# Mutating an antibody Fv against a Bilophila DUF302 protein

The target is a DUF302 domain-containing protein from Bilophila.

Target sequence: MHTTEGLVSKPCAGSVETVWNRLLETLKILNVPLFATVDHAANARAAGLFMPETRVAFFGKPAVGTHLMLERPEVALELPLRIVISEVPGEGTMLFMPDILWLAHRYGIDPQLDSLRKTLGFMALVSDKVCGD

Starting Fv, with heavy (HC) and light (LC) chains each numbered sequentially: VH: QVQLVQSGAEVKKPGSSVKVSCKASGGTLSKYIVSWVRQAPGQGLEYLGYISQRAQEIRYNQKFKGRVTITADKSTSTAYMELSSLRSEDTAVYYCARDDREPGGDYALAYWGQGTMVTVSS VL: DVVMTQSPLSLPVTLGQPASISCRSSQSLKLYSGYEWLYWFQQRPGQSPRRLIYKVSNRDSGVPDRFSGSGSGTDFTLKISRVEAEDVGVYYCMQNLLPPKTFGQGTKLEIK

This is the structural model for those sequences.
Amino acid sequence: MHTTEGLVSKPCAGSVETVWNRLLETLKILNVPLFATVDHAANARAAGLFMPETRVAFFGKPAVGTHLMLERPEVALELPLRIVISEVPGEGTMLFMPDILWLAHRYGIDPQLDSLRKTLGFMALVSDKVCGD
Amino acid sequence: QVQLVQSGAEVKKPGSSVKVSCKASGGTLSKYIVSWVRQAPGQGLEYLGYISQRAQEIRYNQKFKGRVTITADKSTSTAYMELSSLRSEDTAVYYCARDDREPGGDYALAYWGQGTMVTVSS
Amino acid sequence: DVVMTQSPLSLPVTLGQPASISCRSSQSLKLYSGYEWLYWFQQRPGQSPRRLIYKVSNRDSGVPDRFSGSGSGTDFTLKISRVEAEDVGVYYCMQNLLPPKTFGQGTKLEIK
Repeated sequence: MHTTEGLVSKPCAGSVETVWNRLLETLKILNVPLFATVDHAANARAAGLFMPETRVAFFGKPAVGTHLMLERPEVALELPLRIVISEVPGEGTMLFMPDILWLAHRYGIDPQLDSLRKTLGFMALVSDKVCGD
Repeated sequence: QVQLVQSGAEVKKPGSSVKVSCKASGGTLSKYIVSWVRQAPGQGLEYLGYISQRAQEIRYNQKFKGRVTITADKSTSTAYMELSSLRSEDTAVYYCARDDREPGGDYALAYWGQGTMVTVSS
Repeated sequence: DVVMTQSPLSLPVTLGQPASISCRSSQSLKLYSGYEWLYWFQQRPGQSPRRLIYKVSNRDSGVPDRFSGSGSGTDFTLKISRVEAEDVGVYYCMQNLLPPKTFGQGTKLEIK
């Protein structure tokens, strides 16, 4: 089993559609702005290609993300936060998201910085609600 | 070479407050995390909290919440730590320290001031 | 709070001989990323602390290569391959993963 550095991967029960709707509802209940979504499989079909269902949600709270970007402007490359829900052949439905402590390491952000701690906790909470503990 | 210069030693009575200053010589503090750490005589190191002016964040070790206040003045490139309701066990050397933001460096407590002795006695 | 426990607390060493200082954390410092936020500081007599090692094994600029750090999870070690007179002082480990930052009790290194 290969683990990709900087990536959190979780298997999720249900179809991509089911897990995706659970993600959107989770963000709604937590009152977290959803900035954008990308449907890669639909984009592939529009280009005459096929790929398994793969969706990306971009979300975050400016009150937290702004502190991170003020601390390290380069971190704007990684914001807003995102989660991928993907059908992976042989694996079923998978959740992918960035490892927040790896981002702290990469961008030189103190892991005890309040905005970083809030981000870490929030992403853990969302992924647990969407795919289970 | 970075120098952090702290205010001089203080003798205080129990119940009073002390405010220690920390100033960067020949530079600015506003782009760094400035932290405060204390060391009681013959004892180890204890973290008090930090200020990041850039991130607009100030946080305290919960052990001291309600008694410690950390501030900064950007125009004078000076950070401050104030400890209130002083007790004899607050007798310690108080240090400021800042991070290192150079590529390949590390942020935590990279450069330290000379320390400020605070003595609390009746 | 994460408790950092150093051993030994007093370390008399003959000049030119190696020295080894152990630091143990009450919780794994690896749980969140595979990177470990474990640091070492030196405090010479009458001086402020000086950072020696960051993130387990990375020496700060100007730190002699006779200093090395190692370890993982809960168990970490600072080694001095050949102790010199200028190495006298107290050595502290610190964790920087879980708030608040916490230090070990210190290890006093002395020349015997």

None of these binders has been made or assayed; every structure and outcome is a prediction.

## HC Y50D + HC S52N + LC P99L

HC Tyr50 touches target Leu113 and hydrogen-bonds to the Asp114 backbone, HC Ser52 bonds to target Glu71, and LC Pro99 rests against target Gln112 and Arg117. What happens when all three change?

Computed binding goes down sharply, and no reliable pose emerges. Disrupting several contacts together may be too much.

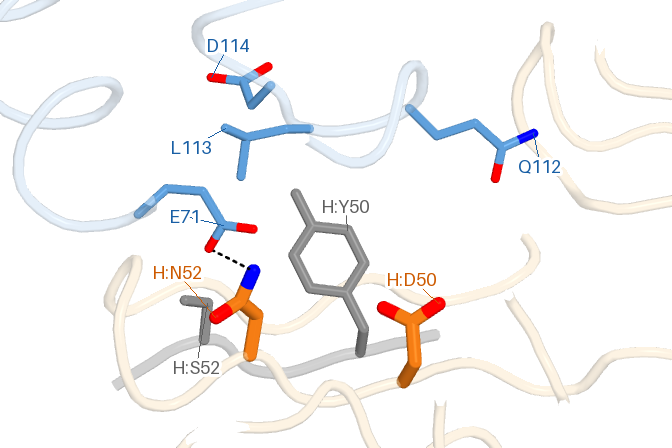
HC S52N + HC Y50D, with old side chains gray, new ones orange, and target Glu71, Leu113 and Asp114 blue. These views use one predicted model apiece and draw its polar contacts as dashes; the discussion ignores those that don't recur across predictions.

## HC I33Y + HC Y107D

HC Ile33 only grazes target Glu71, Asp110 and Leu113, while HC Tyr107 lies against target Gly108, Ile109 and Asp110. Is gaining one ring worth losing another?

The mutant ranks better and becomes the running best. HC Tyr33 settles against target Asp110 and Leu113, while HC Asp107 makes no lasting contact. The new ring probably fills space that isoleucine leaves open.

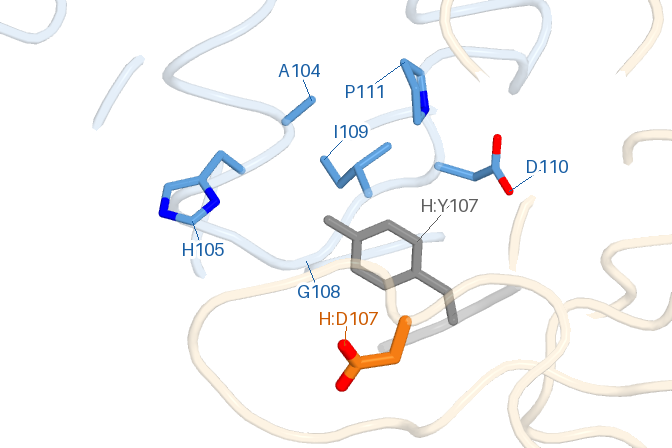
HC Y107D beside target Gly108, Ile109 and Asp110.

## HC R54Y + LC Y32Q

HC Arg54 forms a salt bridge with target Glu71 but sits near the similarly charged Arg72. LC Tyr32 leans on target Val8. How do tyrosine and glutamine compare?

They rank far worse, and the model cannot place the Fv with confidence. Losing the salt bridge, the ring against target Val8, or both could be responsible.

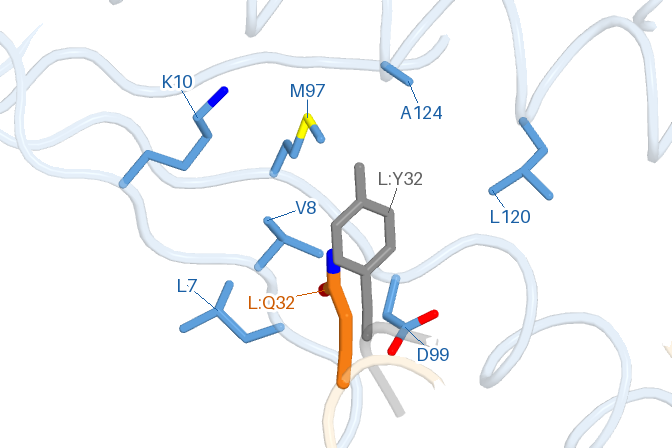
LC Y32Q near target Val8 and Asp99.

## LC Y32N + LC G34P + LC L98H

LC Tyr32 contacts target Val8, LC Gly34 has no steady partner, and LC Leu98 bonds through its backbone to target Gln112. Which way does the prediction move?

Computed binding goes up, and all three mutations carry forward. LC Asn32 and Pro34 only brush the target, and LC His98 keeps the backbone bond. LC Ser33 now meets target Glu5, and LC Tyr35 trades its bond to that glutamate for bonds to the target backbone at Leu101 and Trp102, although LC Leu31 leaves target Leu101. Proline restricts the backbone, so it may hold CDR-L1 in a useful shape.

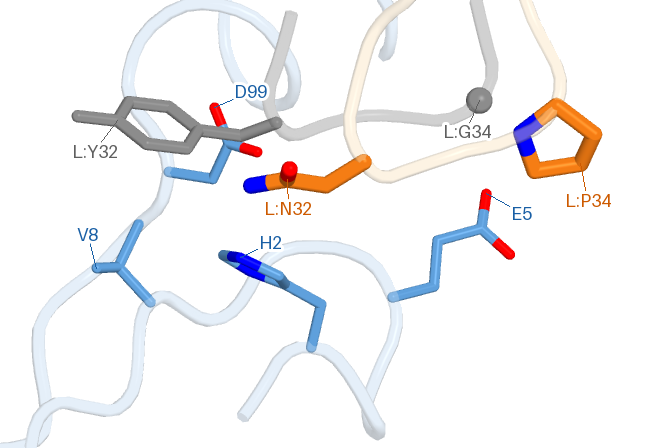
LC Y32N + LC G34P near target Glu5, Val8 and Asp99, with the old binder overlaid on the new pose.

## HC D107F + LC N32I

HC Asp107 has no stable contact, and LC Asn32 skims target Val8 and Asp99. What do hydrophobic replacements bring?

The mutant is predicted to bind worse. HC Phe107 reaches target Gly108 and LC Ile32 meets target Val8, but LC His98 loses its backbone bond to target Gln112. The added packing may not repay that loss.

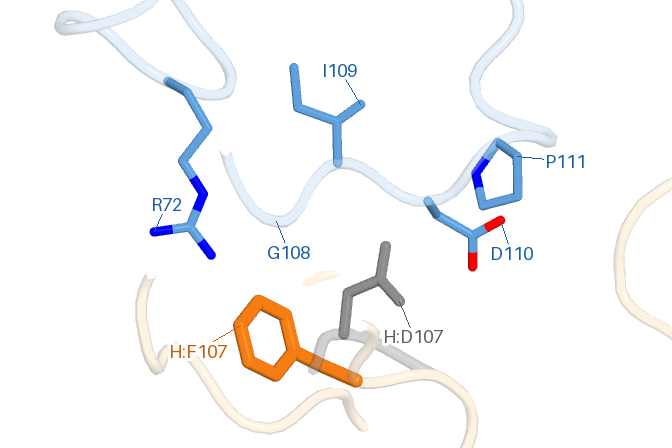
HC D107F near target Gly108, Ile109 and Asp110.

## HC R54Y + LC W37S

HC Arg54 holds target Glu71 by a salt bridge and a hydrogen bond, while LC Trp37 covers target Ala104, His105 and Pro111. Can tyrosine and serine take over?

By the model, this mutant is far less likely to bind, and its pose is uncertain. Serine is presumably too small to replace the indole ring, though the HC mutation may contribute.

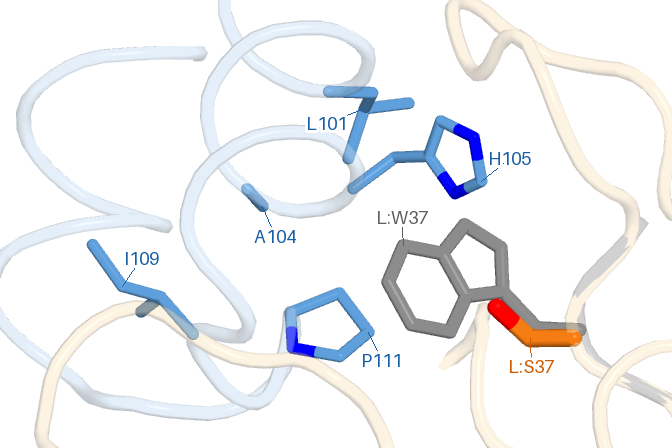
LC W37S overlaid on the earlier design's pose, with target Ala104, His105 and Pro111.

## HC G105T + LC W37M

HC Gly105 just reaches target Gly108, and LC Trp37 spans target Ala104, His105 and Pro111. How do threonine and a flexible, nonpolar methionine fare?

Computed binding drops steeply. LC Met37 retains only target Pro111, and HC Thr105 finds no steady partner. As with serine, the likely problem is the missing broad ring, although losing glycine could also strain CDR-H3.

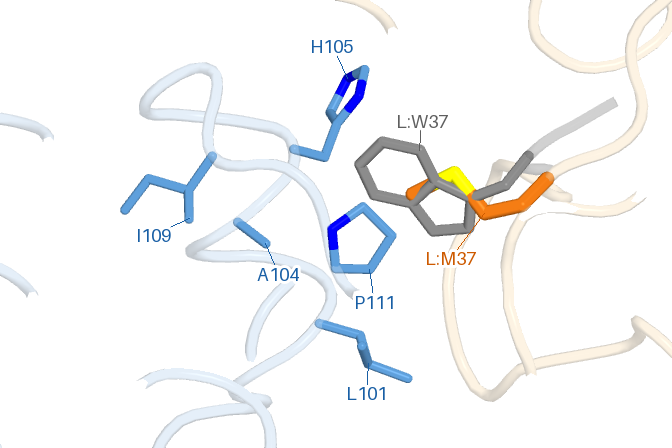
LC W37M with target Ala104, His105 and Pro111.

## HC D99N + HC E102K

HC Asp99 lies near target Glu71, and HC Glu102 grazes target Arg72. What follows from making CDR-H3 less acidic?

The mutant is predicted to bind better and takes over as the running best. Neither new residue holds a steady contact, and HC Arg54 even loses its packing and salt bridge with target Glu71. Reduced repulsion from that glutamate is a plausible explanation, but the two mutations cannot be separated.

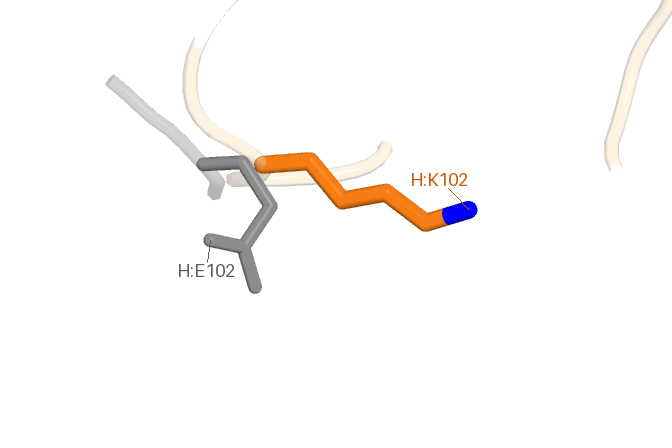
HC E102K, with no target residue close enough to draw.

## HC Y33T + HC A55V + LC Y35F

HC Tyr33 contacts target Asp110 and Leu113, and HC Ala55 meets target His67, Glu71 and Leu113. LC Tyr35 rests on target Trp102 and His105 and bonds to the backbone of Leu101 and Trp102. What does reshaping these three do?

It ranks worse. HC Thr33 bonds to target Glu71 and HC Val55 presses on target His67, but neither packs against Leu113. LC Phe35 keeps the ring contacts but has no hydroxyl for hydrogen bonding. New CDR-H3 bonds to target Leu70 and Arg72 apparently fail to compensate.

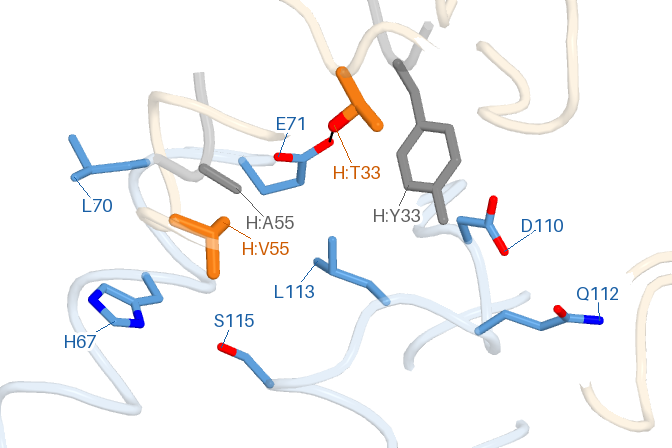
HC A55V + HC Y33T among target His67, Glu71, Asp110 and Leu113.

## HC Y50H + HC A55H

HC Tyr50 and Ala55 both touch target Leu113, and they bond to target Asp114 and His67 respectively. How does histidine suit these places?

Predicted binding is much weaker. HC His55 engages target His67, but HC His50 merely brushes target Gln112, and LC Tyr35 loses its bonds to the target backbone. Histidine may be too short to stand in for HC Tyr50.

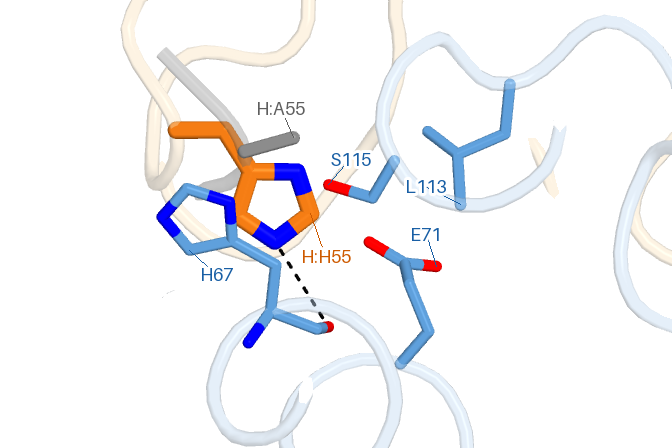
HC A55H near target His67, Glu71 and Leu113, with the old binder overlaid on the new pose.

## HC Y50Q + LC N96V

HC Tyr50 engages target Leu113 and Asp114. LC Asn96 hydrogen-bonds to target Asp110 and Gln112 and touches Pro111. Can glutamine and valine do these jobs?

The mutant ranks far worse. HC Gln50 only skims target Asp110. LC Val96 keeps the packing and a backbone bond to target Gln112, but its side chain cannot hydrogen-bond. Both losses probably matter.

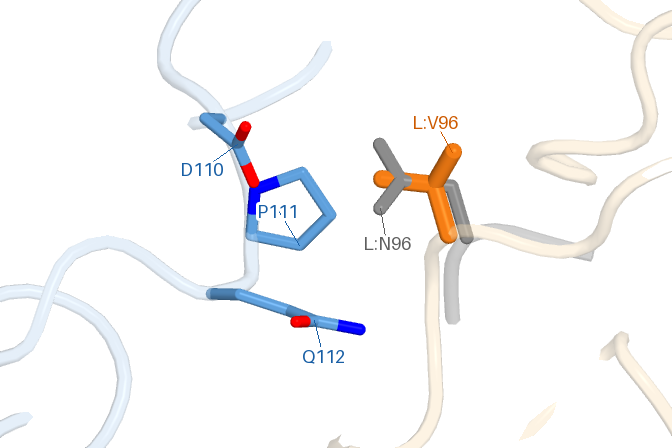
LC N96V beside target Asp110, Pro111 and Gln112.

## HC S52G + LC N96T

HC Ser52 bonds to target Glu71, and LC Asn96 to target Asp110 and Gln112. What if the first loses its side chain while the second stays polar?

Computed binding falls a long way, leaving no trustworthy pose. Glycine has no hydroxyl to offer, and threonine may lack the reach of asparagine's amide.

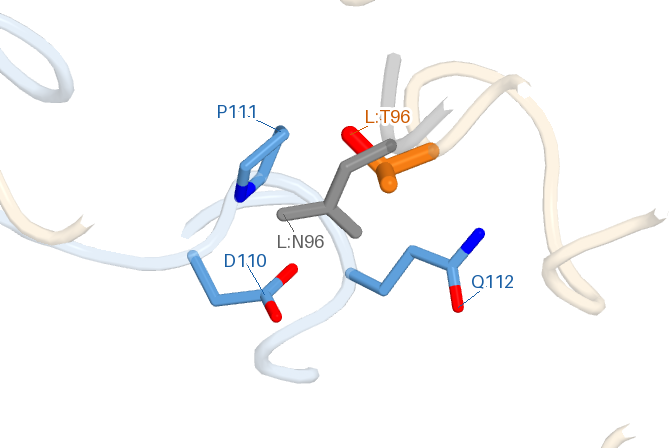
LC N96T beside target Asp110, Pro111 and Gln112.

## HC R101F + LC S33K + LC L97F

HC Arg101 sits near target Arg72, and LC Ser33 touches target Glu5. LC Leu97 meets target Leu101 and bonds through its backbone to target Arg117. Where do two rings and a lysine lead?

The model finds binding far less likely. HC Phe101 removes a like-charge pairing, LC Lys33 forms a salt bridge with target Asp99, and LC Phe97 keeps its contacts. Yet HC Ala55 leaves target Leu113, HC Gln56 leaves target Leu70, and LC Asn96 loses its backbone bond to target Gln112. Extra bulk may be shifting the Fv.

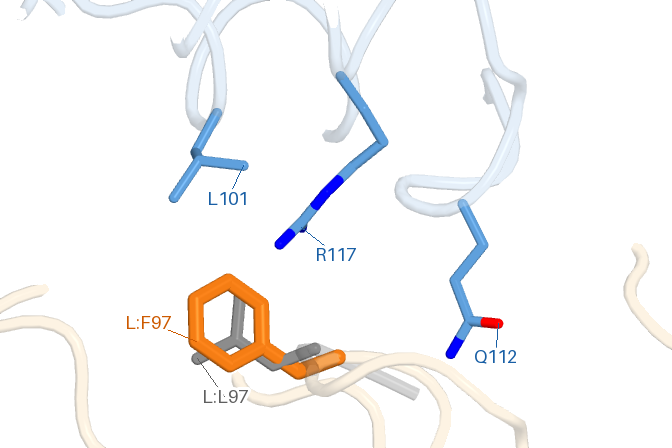
LC L97F with target Leu101, Gln112 and Arg117.

## HC Y33I + HC D107S

HC Tyr33 lies against target Asp110 and Leu113, while HC Asp107 has no regular partner. What comes of restoring isoleucine and adding serine?

Computed binding goes down. HC Ile33 touches target Glu71 instead, HC Ser107 stays unengaged, and LC Tyr35 loses its bonds to the target backbone. Like the threonine result, this suggests that HC position 33 favors a ring, though no mutant isolates it.

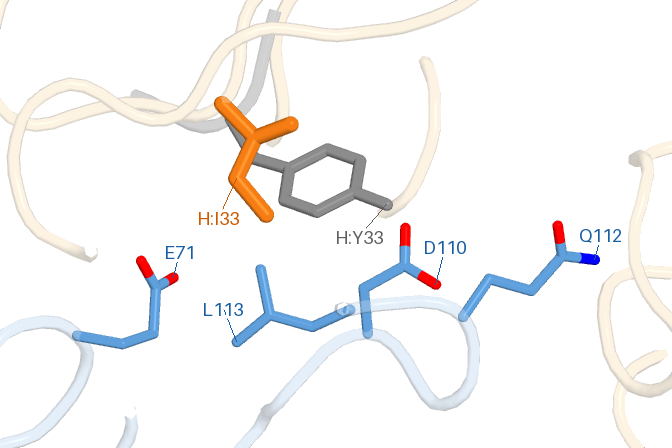
HC Y33I among target Glu71, Asp110 and Leu113.

## The final design and what the target wants

The overall best carries HC I33Y + HC D99N + HC E102K + HC Y107D + LC Y32N + LC G34P + LC L98H. It ranks far better than the start, with a confidently predicted interface.

Final sequence: VH: QVQLVQSGAEVKKPGSSVKVSCKASGGTLSKYYVSWVRQAPGQGLEYLGYISQRAQEIRYNQKFKGRVTITADKSTSTAYMELSSLRSEDTAVYYCARNDRKPGGDDALAYWGQGTMVTVSS VL: DVVMTQSPLSLPVTLGQPASISCRSSQSLKLNSPYEWLYWFQQRPGQSPRRLIYKVSNRDSGVPDRFSGSGSGTDFTLKISRVEAEDVGVYYCMQNLHPPKTFGQGTKLEIK

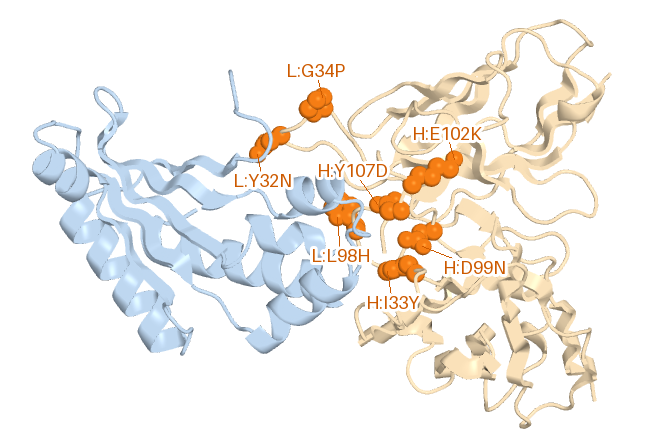
The final complex, with the target pale blue, the binder pale orange and the changed side chains as orange spheres.

The predictions favor a close grip on the target from Asp110 to Arg117. Tyrosines at HC 33 and 50 meet target Leu113, and the amide of LC Asn96 bonds to target Asp110 and Gln112. LC Lys101 and HC Arg59, neither of them varied, form salt bridges with target Asp110 and Asp114 respectively.

Along the target helix from Leu101 to His105, the model prefers a broad ring at LC Trp37 and a hydroxyl-bearing ring at LC Tyr35. Near target His67 and Glu71, it favors the small HC Ser52 and Ala55, with less negative charge nearby.

The predictions argue against shrinking these aromatics, stripping hydrogen-bonding groups, or adding bulk that wins a local contact while displacing others. Because every mutant combines mutations, each single-position preference remains an inference.